Biochemist: The target is CLIP-associating protein 1-like, from Neognathae: MEPAGMDYFCDQVQQKDVGRRMQVGQELLEYLSDPARSSDLEQDQQRLDKVIDELTGWVNSSNFKVALLGLDVLGAFVDRLSGRFKPYIGTVLLPLIDRMGDAKDQVREQAQNLILKLMDEAAPPM

The starting antibody Fv, numbered sequentially along each chain, is: VH: EVQLVESGGGLVQPGGSLRLSCVASGLTFSGYAVSWVRQAPGKGLEWVSAISNDGSNTYYSDSVKGRFTISRDSSMNTLYLQMDSLRVEDTAVYFCARELLEPEGSGGYFDFDLGYWGQGTLVTVSS VL: QSVVTQPPSVSAAPGQKVTISCSGGSFFGAFILISWYQQLPGTAPKLLIYDNDERPSGIPDRFSGSKSGTSATLDITGLQTGDEADYYCGTRDPSKKSGVFGGGTKLTVL

In silico complex, binder last:
């Protein structure tokens, strides 16, 4: 969806269907990878807050594929926002710590990688 | 007994057309994504096309996009590949393959875990 | 032309272990899951491993898979002459909404 922006993503991340989450997450990865396309990212702070909150729900999913994609999309937000991600660290940290105990090696490894990425963004005391 | 049986292969001239069929018995295509995979003589596997579990989405490799059309008929447990504007480089054995697991949720999801395969049908494109 | 890279060949003696690698570079993100296929001479491919490390019913545990970072591996232990085949990794490329196979690895058991 080439003209998709934060209006679309804020609406779509609320979908609970696994197939829809998988599609939306991939669209978000493409959107976040291109600063020119994602220029509307911070135009509505409430939408950005909502999207990041909903992605913690993906990370908490019992479906490990949804959890992995949620972790990757959050990692892409960290890359795109850099220091501007700091207000969200408190929101995402507990879900990430919970995923460090996941039964799936891939989930544990990705959660660890994201925590390390947050530390590189100079995440001071939580 | 699980079988996927491809048919419709043969010899065709460049620019010609063929329609491949794949009929499943002992398992259903309904609810599963299904793919065509080809293998040129002496070469590796090349994914060609897939159709989602509910038929709502179709996917094509860049090498066949615009020339090939995948479709399915749930009532006949059958997968099709319409191949138009055939080229010499399309010469290959064409396999039908169904994903191992039924995807969770609605269509548009494609896992690429090809659990069941047919024996293949040979397509030769030659002058 | 595959962006998914495998060594062209590997070999080992009967009873030994072999490792086959599969590398997808940057698009092998954590949510990308790898499947492995065996193709015996003159036959259709057969699924050995899905979701990086899961075995379908009927696949012996001497076949195992793993993925870490941008690389995946298939390990085969207790090699038998019947394991002599071509091995492919496969996955989806979400940016192209397509499937992709690695170039394949010929295993010789000598």
């Amino acid at each position: 969806m080439e003209p998709a922006g934060m209006d679309y993503f804020c609406d779509q991340v609320q979908q609970k269907d696994v197939g829809r989450r998988m599609q939306v997450g991939q669209e978000l990865l493409e959107y976040l990878s291109d600063p020119a396309r994602s220029s509307d990212l911070e135009q509505d702070q409430q939408r950005l807050d909502k999207v990041i909150d909903e992605l913690t729900g993906w990370v908490n999913s019992s479906n490990f594929k949804v959890a992995l994609l949620g972790l990757d999309v959050l990692g892409a937000f960290v890359d795109r926002l850099s220091g501007r991600f700091k207000p969200y660290i408190g929101t995402v940290l507990l879900p990430l710590i919970d995923r460090m105990g996941d039964a799936k090696d891939q989930v544990r490894e990705q959660a660890q990688n994201l925590i390390l990425k947050l530390m590189d963004e100079a995440a001071p005391p939580m | 007994e699980v079988q996927l049986v491809e048919s419709g292969g043969g010899l065709v001239q460049p620019g010609g057309s063929l329609r491949l069929s794949c009929v499943a018995s002992g398992l259903t295509f309904s609810g599963y994504a299904v793919s065509w995979v080809r293998q040129a003589p002496g070469k590796g596997l090349e994914w060609v096309s897939a159709i989602s579990n509910d038929g709502s989405n179709t996917y094509y490799s860049d090498s066949v996009k615009g020339r090939f059309t995948i479709s399915r008929d749930s009532s006949m447990n059958t997968l099709y590949l319409q191949m138009d504007s055939l080229r010499v480089e399309d010469t290959a054995v064409y396999f039908c393959a169904r994903e191992l697991l039924e995807p969770e949720g609605s269509g548009g999801y494609f896992d690429f875990d090809l659990g069941y395969w047919g024996q293949g049908t040979l397509v030769t494109v030659s002058s | 032309q595959s962006v998914v890279t495998q060594p062209p060949s590997v070999s080992a003696a009967p009873g030994q272990k072999v490792t086959i690698s599969c590398s997808g570079g940057s698009f092998f993100g954590a949510f990308i899951l790898i499947s492995w296929y065996q193709q015996l001479p003159g036959t259709a491919p057969k699924l050995l491993i899905y979701d990086n490390d899961e075995r379908p019913s009927g696949i012996p545990d001497r076949f195992s898979g793993s993925k870490s970072g941008t690389s995946a591996t298939l390990d085969i232990t207790g090699l038998q002459t019947g394991d002599e085949a071509d091995y492919y990794c496969g996955t989806r490329d979400p940016s192209k909404k397509s499937g992709v196979f690695g170039g394949g690895t010929k295993l010789t058991v000598l």

Structural biologist: The structures are computed, so every effect on binding is a prediction rather than a measurement.

Biochemist: Would the VH Tyr109 to Val variant bind better or worse than the starting design?

Structural biologist: Far worse, by prediction. This CDR-H3 tyrosine rests against target Met22, and with valine no reliable complex emerges. A short, branched side chain probably cannot replace the broad ring lying against methionine.

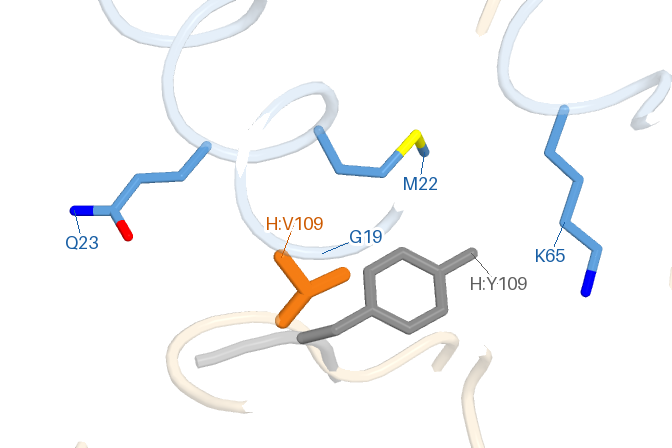
VH Tyr109 to Val near target Gly19, Met22, Gln23 and Lys65, with the old side chain gray, the new one orange and target residues blue. In every panel, a dashed line is a polar contact in that particular model; some don't hold up in repeat predictions, and the text doesn't count them.

Biochemist: Does the VL Asn52 to Thr variant outperform the starting design?

Structural biologist: Yes, it is predicted to. Asparagine in CDR-L2 only grazes target Gln106, whereas threonine hydrogen-bonds to it. Backbone hydrogen bonds also appear between VL Ile32 and target Gln106, and between VL Asp51 and target Lys104. These gains seem to outweigh VL Asp53 coming close to the similarly charged target Asp105. This variant becomes the parent.

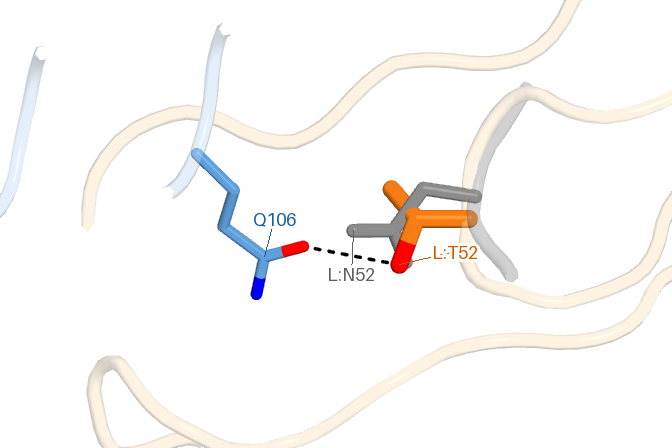
VL Asn52 to Thr beside target Gln106.

Biochemist: Does VL Pro94 to Lys improve binding, or is it a liability?

Structural biologist: It's a predicted liability. Lysine keeps this CDR-L3 position against target Gln26 and even adds a salt bridge to target Asp72, so the contacts don't explain the decline. Proline's rigidity may matter, and it stays.

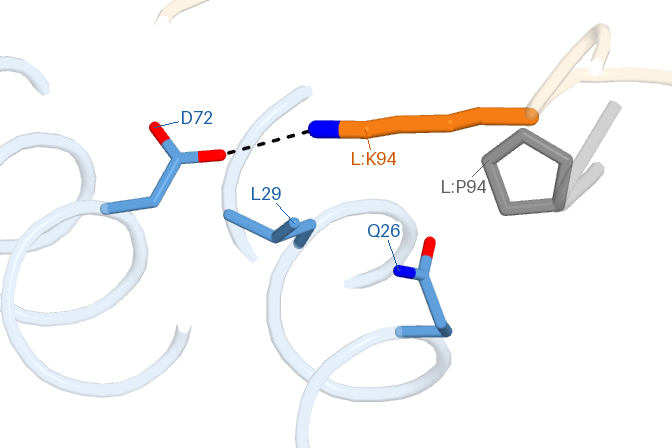
VL Pro94 to Lys with target Gln26, Leu29 and Asp72.

Biochemist: Is the binder improved by VL Leu33 to Arg?

Structural biologist: It appears not; predicted binding worsens sharply. The CDR-L1 leucine nestles against target Phe64 and Lys65, while arginine leaves the binding arrangement uncertain. A long, positive side chain plausibly suits neither that greasy contact nor the neighbouring lysine.

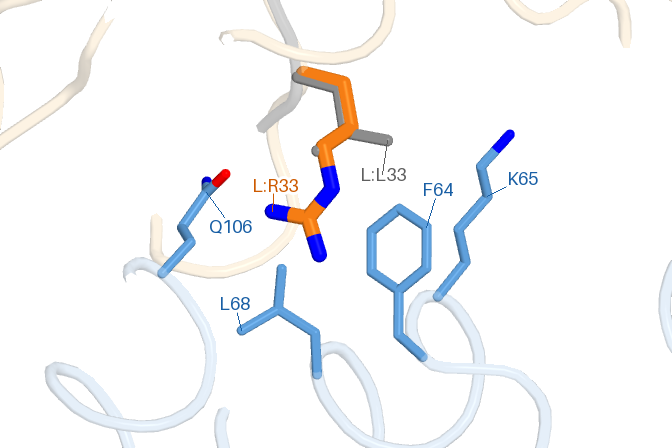
VL Leu33 to Arg, overlaid on the parent's pose, with target Phe64, Lys65, Leu68 and Gln106.

Biochemist: Does VL Asp53 to Leu favour binding or disfavour it?

Structural biologist: The models disfavour it. Leucine relieves the like-charge pairing with target Asp105 and touches target Gln106, but gives up the salt bridge to target Lys104. Nearby backbone hydrogen bonds also rearrange, with a net loss. The CDR-L2 aspartate seems worth keeping despite its acidic neighbour.

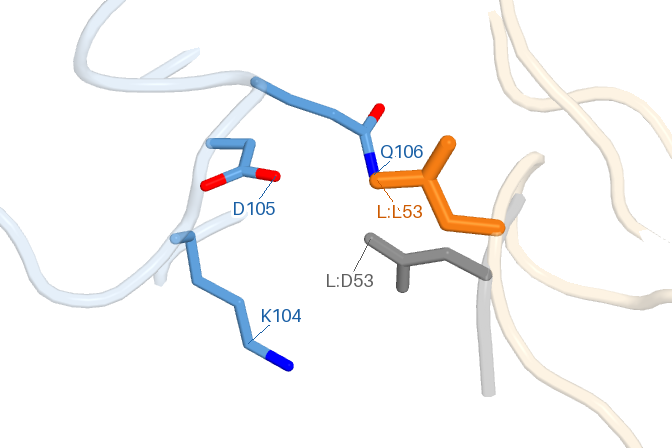
VL Asp53 to Leu with target Lys104, Asp105 and Gln106.

Biochemist: Would VH Glu104 to Ser bind better or worse than the parent?

Structural biologist: Worse, the models suggest. Serine in CDR-H3 still touches target Val18 but loses glutamate's hydrogen bond to target Asn63, presumably because it is too short. Farther away, the hydrogen bond from VL framework Ser68 to target Glu109 also disappears.

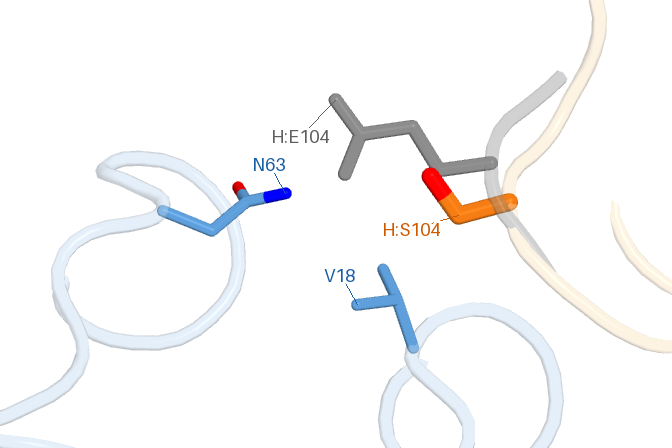
VH Glu104 to Ser with target Val18 and Asn63.

Biochemist: Does the VH Tyr109 to Arg variant outperform the parent?

Structural biologist: No, it is expected to underperform badly. As with valine, no dependable complex forms in the prediction. Arginine has ample reach, so length alone seems insufficient to replace the aromatic ring against target Met22.

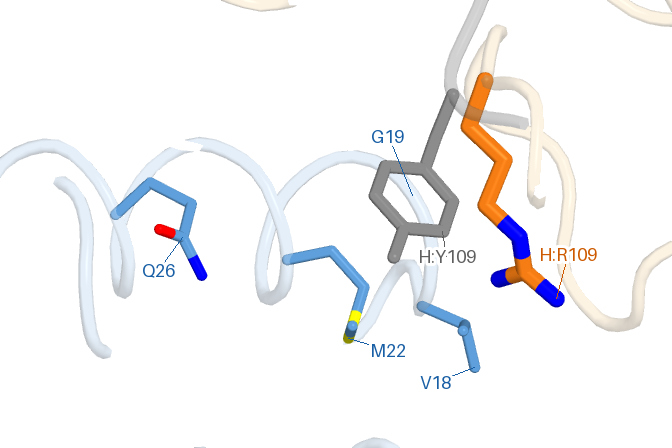
VH Tyr109 to Arg with target Val18, Gly19, Met22 and Gln26.

Biochemist: Does VH Ser106 to Asn help binding, or is it a liability?

Structural biologist: Neither; it's predicted to be neutral. This CDR-H3 position loses serine's side-chain hydrogen bond to target Asp17 but keeps the backbone one, which may be all it needs. The parent stands.

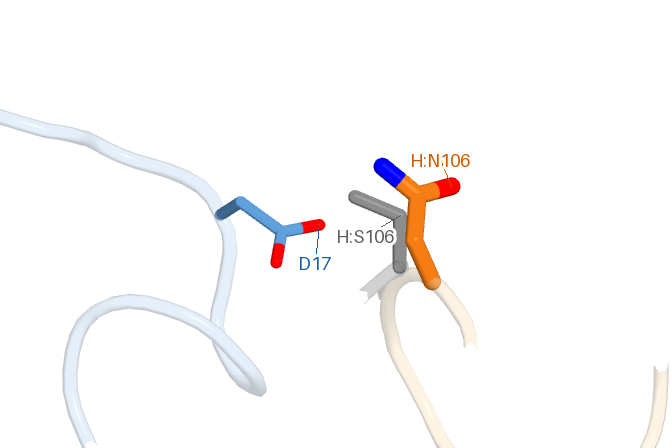
VH Ser106 to Asn beside target Asp17.

Biochemist: Is the binder improved by VL Asp51 to Thr?

Structural biologist: It appears not; predicted binding hardly changes. Threonine in CDR-L2 preserves the contact with target Phe64 and the backbone hydrogen bond with target Lys104, but loses the salt bridge to target Lys65. A new hydrogen bond between the backbones of VH Glu104 and target Gly19 may compensate. Aspartate stays.

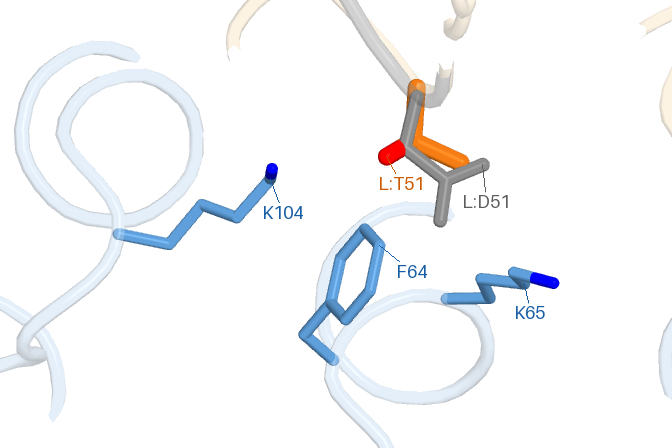
VL Asp51 to Thr with target Phe64, Lys65 and Lys104.

Biochemist: Does VH Glu104 to His favour or disfavour binding?

Structural biologist: It strongly disfavours it in the prediction, which settles on no trustworthy arrangement. Glutamate lies along target Val18 while reaching target Asn63. Taken with serine, this suggests the site needs a long, flexible hydrogen-bond acceptor, which a stiff ring imitates poorly.

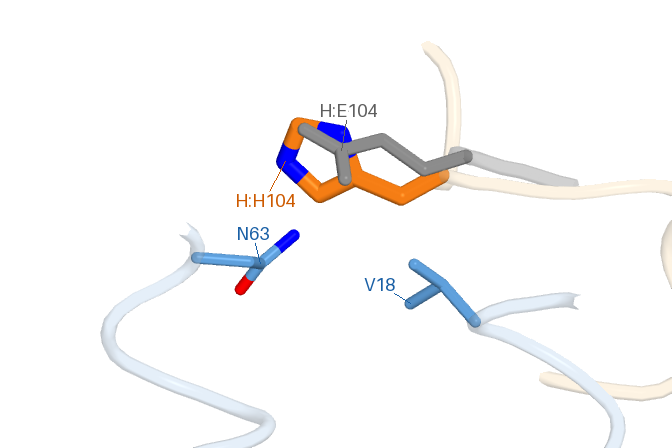
VH Glu104 to His with target Val18 and Asn63.

Biochemist: Would VL Phe31 to Tyr bind better or worse than the parent?

Structural biologist: Better, as modelled. The CDR-L1 ring stays among target Gln26, Leu29, Leu68, Leu69 and Asp72. A backbone hydrogen bond to target Asp72, present at the start but absent in the parent, returns, and VL Thr52 settles against target Gln106. Tyrosine may seat the loop better in this partly polar patch, though the contacts show no specific role for its hydroxyl. This is the new parent.

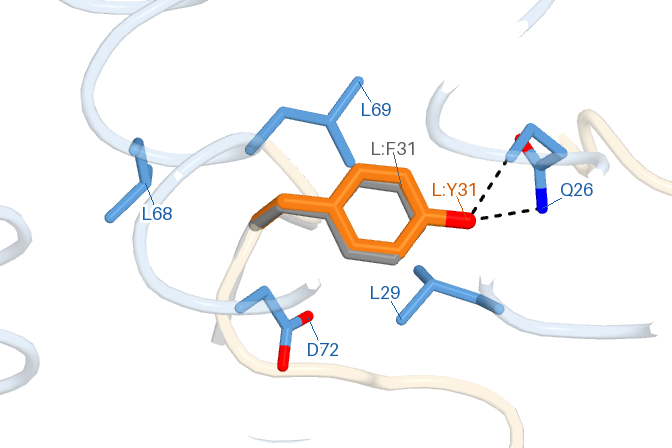
VL Phe31 to Tyr among target Gln26, Leu29, Leu68, Leu69 and Asp72.

Biochemist: Does the VH Tyr109 to Leu variant outperform this parent?

Structural biologist: No, it underperforms in the models. Leucine makes no lasting contact with target Met22 or any other target residue, and VL Tyr31 loses its contact with target Gln26 and its backbone hydrogen bond to target Asp72. Hydrophobicity alone seems insufficient; the ring's size and shape probably count.

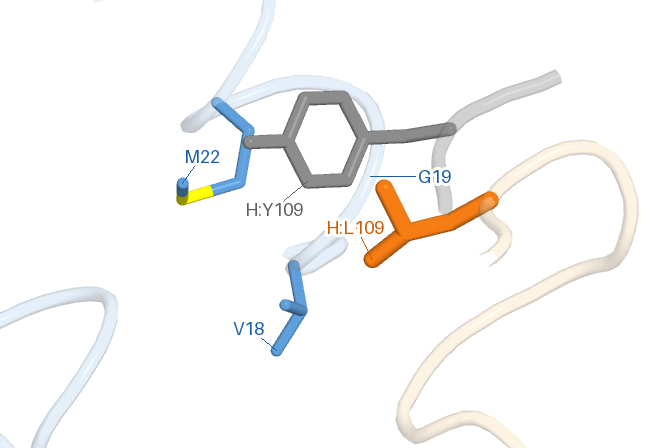
VH Tyr109 to Leu with target Val18, Gly19 and Met22.

Biochemist: Does VH Ser106 to Val improve binding, or is it a liability?

Structural biologist: Neither, by prediction. Like asparagine, valine retains only the backbone hydrogen bond to target Asp17. Since polar and nonpolar replacements fare alike, the hydroxyl looks dispensable, though serine remains in the parent.

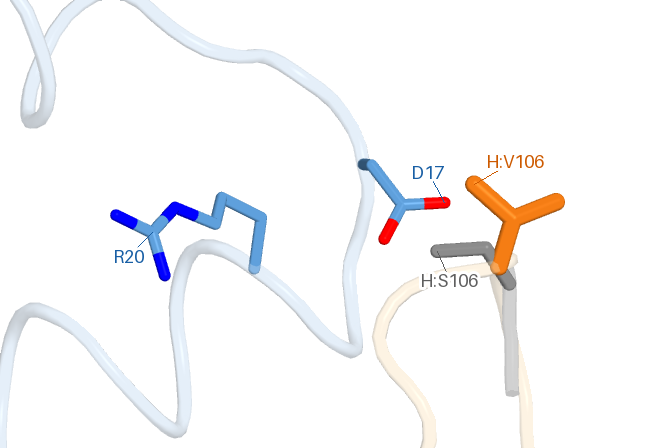
VH Ser106 to Val with target Asp17 and Arg20.

Biochemist: Is the binder improved by VH Gly105 to His?

Structural biologist: Apparently not; computed binding worsens. Glycine only skims target Asp17, Val18 and Gly19. Histidine presses against the latter two, but VH Glu104 loses contact with target Val18, and VH Ser106 loses its hydrogen bonds to target Asp17. The bulk probably displaces this stretch of CDR-H3.

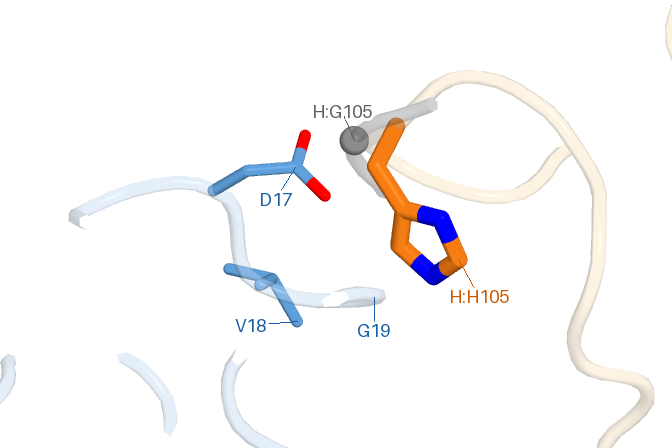
VH Gly105 to His with target Asp17, Val18 and Gly19.

Biochemist: Does VL Lys97 to Thr favour binding or disfavour it?

Structural biologist: Neither, the models indicate. The CDR-L3 lysine merely brushes target Gln23, and threonine has no persistent partner. VL Thr52 and VL Pro94 lose their packing against target Gln106 and Gln26, respectively, without evident cost. The position seems peripheral, and the parent is unchanged.

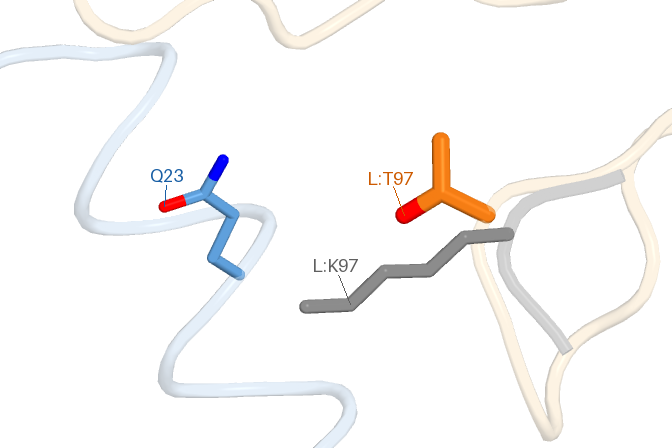
VL Lys97 to Thr near target Gln23.

Biochemist: Would VL Gly29 to Leu bind better or worse than the parent?

Structural biologist: Far better, according to the prediction. Glycine in CDR-L1 scarcely reaches target Asp72, whereas leucine makes a hydrophobic contact with the target's own Leu29. That probably extends the patch covered by VL Tyr31, outweighing the lost backbone hydrogen bonds of VL Ala30 and Ile32 with target Gln106. The substitution is kept.

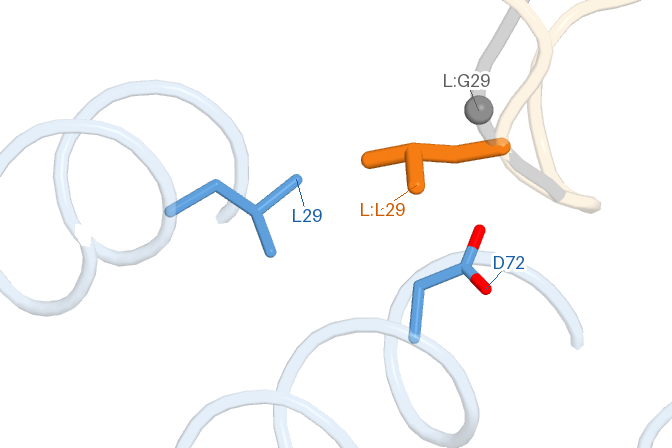
VL Gly29 to Leu with target Leu29 and Asp72.

Biochemist: Which design comes out best overall?

Structural biologist: The one combining VL Asn52 to Thr, Phe31 to Tyr and Gly29 to Leu. Its interface is modelled with confidence, and it is predicted to bind far better than the starting design: VH: EVQLVESGGGLVQPGGSLRLSCVASGLTFSGYAVSWVRQAPGKGLEWVSAISNDGSNTYYSDSVKGRFTISRDSSMNTLYLQMDSLRVEDTAVYFCARELLEPEGSGGYFDFDLGYWGQGTLVTVSS VL: QSVVTQPPSVSAAPGQKVTISCSGGSFFLAYILISWYQQLPGTAPKLLIYDTDERPSGIPDRFSGSKSGTSATLDITGLQTGDEADYYCGTRDPSKKSGVFGGGTKLTVL

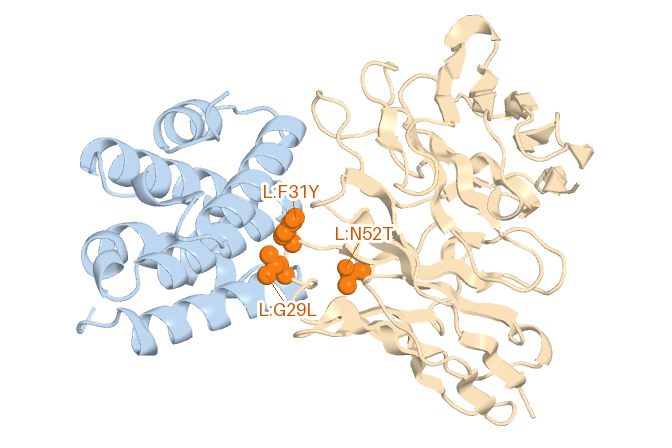
The final complex, with the target pale blue, the binder pale orange and side chains that differ from the start as orange spheres.

Biochemist: So what does this target want from a binder?

Structural biologist: The predictions favour hydrophobic and aromatic contacts supported by well-placed polar groups. In VL, that means leucine at 29 against target Leu29, tyrosine at 31 against target Leu29, Leu68 and Leu69, and leucine at 33 against target Phe64 and Lys65. VL Thr52 supplies a hydrogen bond to target Gln106, and acidic VL Asp53 pairs with target Lys104. VL Glu54 and VH Asp111 form salt bridges with target Lys104 and Lys65, respectively, though neither is tested by substitution.

In VH, the models prefer tyrosine at 109 against target Met22, glutamate at 104 to reach target Asn63, and glycine at 105. VH Ser106, VL Asp51 and VL Lys97 tolerate the replacements tried.

The predictions argue against trading VH Tyr109 for a nonaromatic residue, shortening or stiffening VH Glu104, adding bulk at VH Gly105, removing the charge of VL Asp53, or putting a positive charge in place of VL Leu33 or Pro94.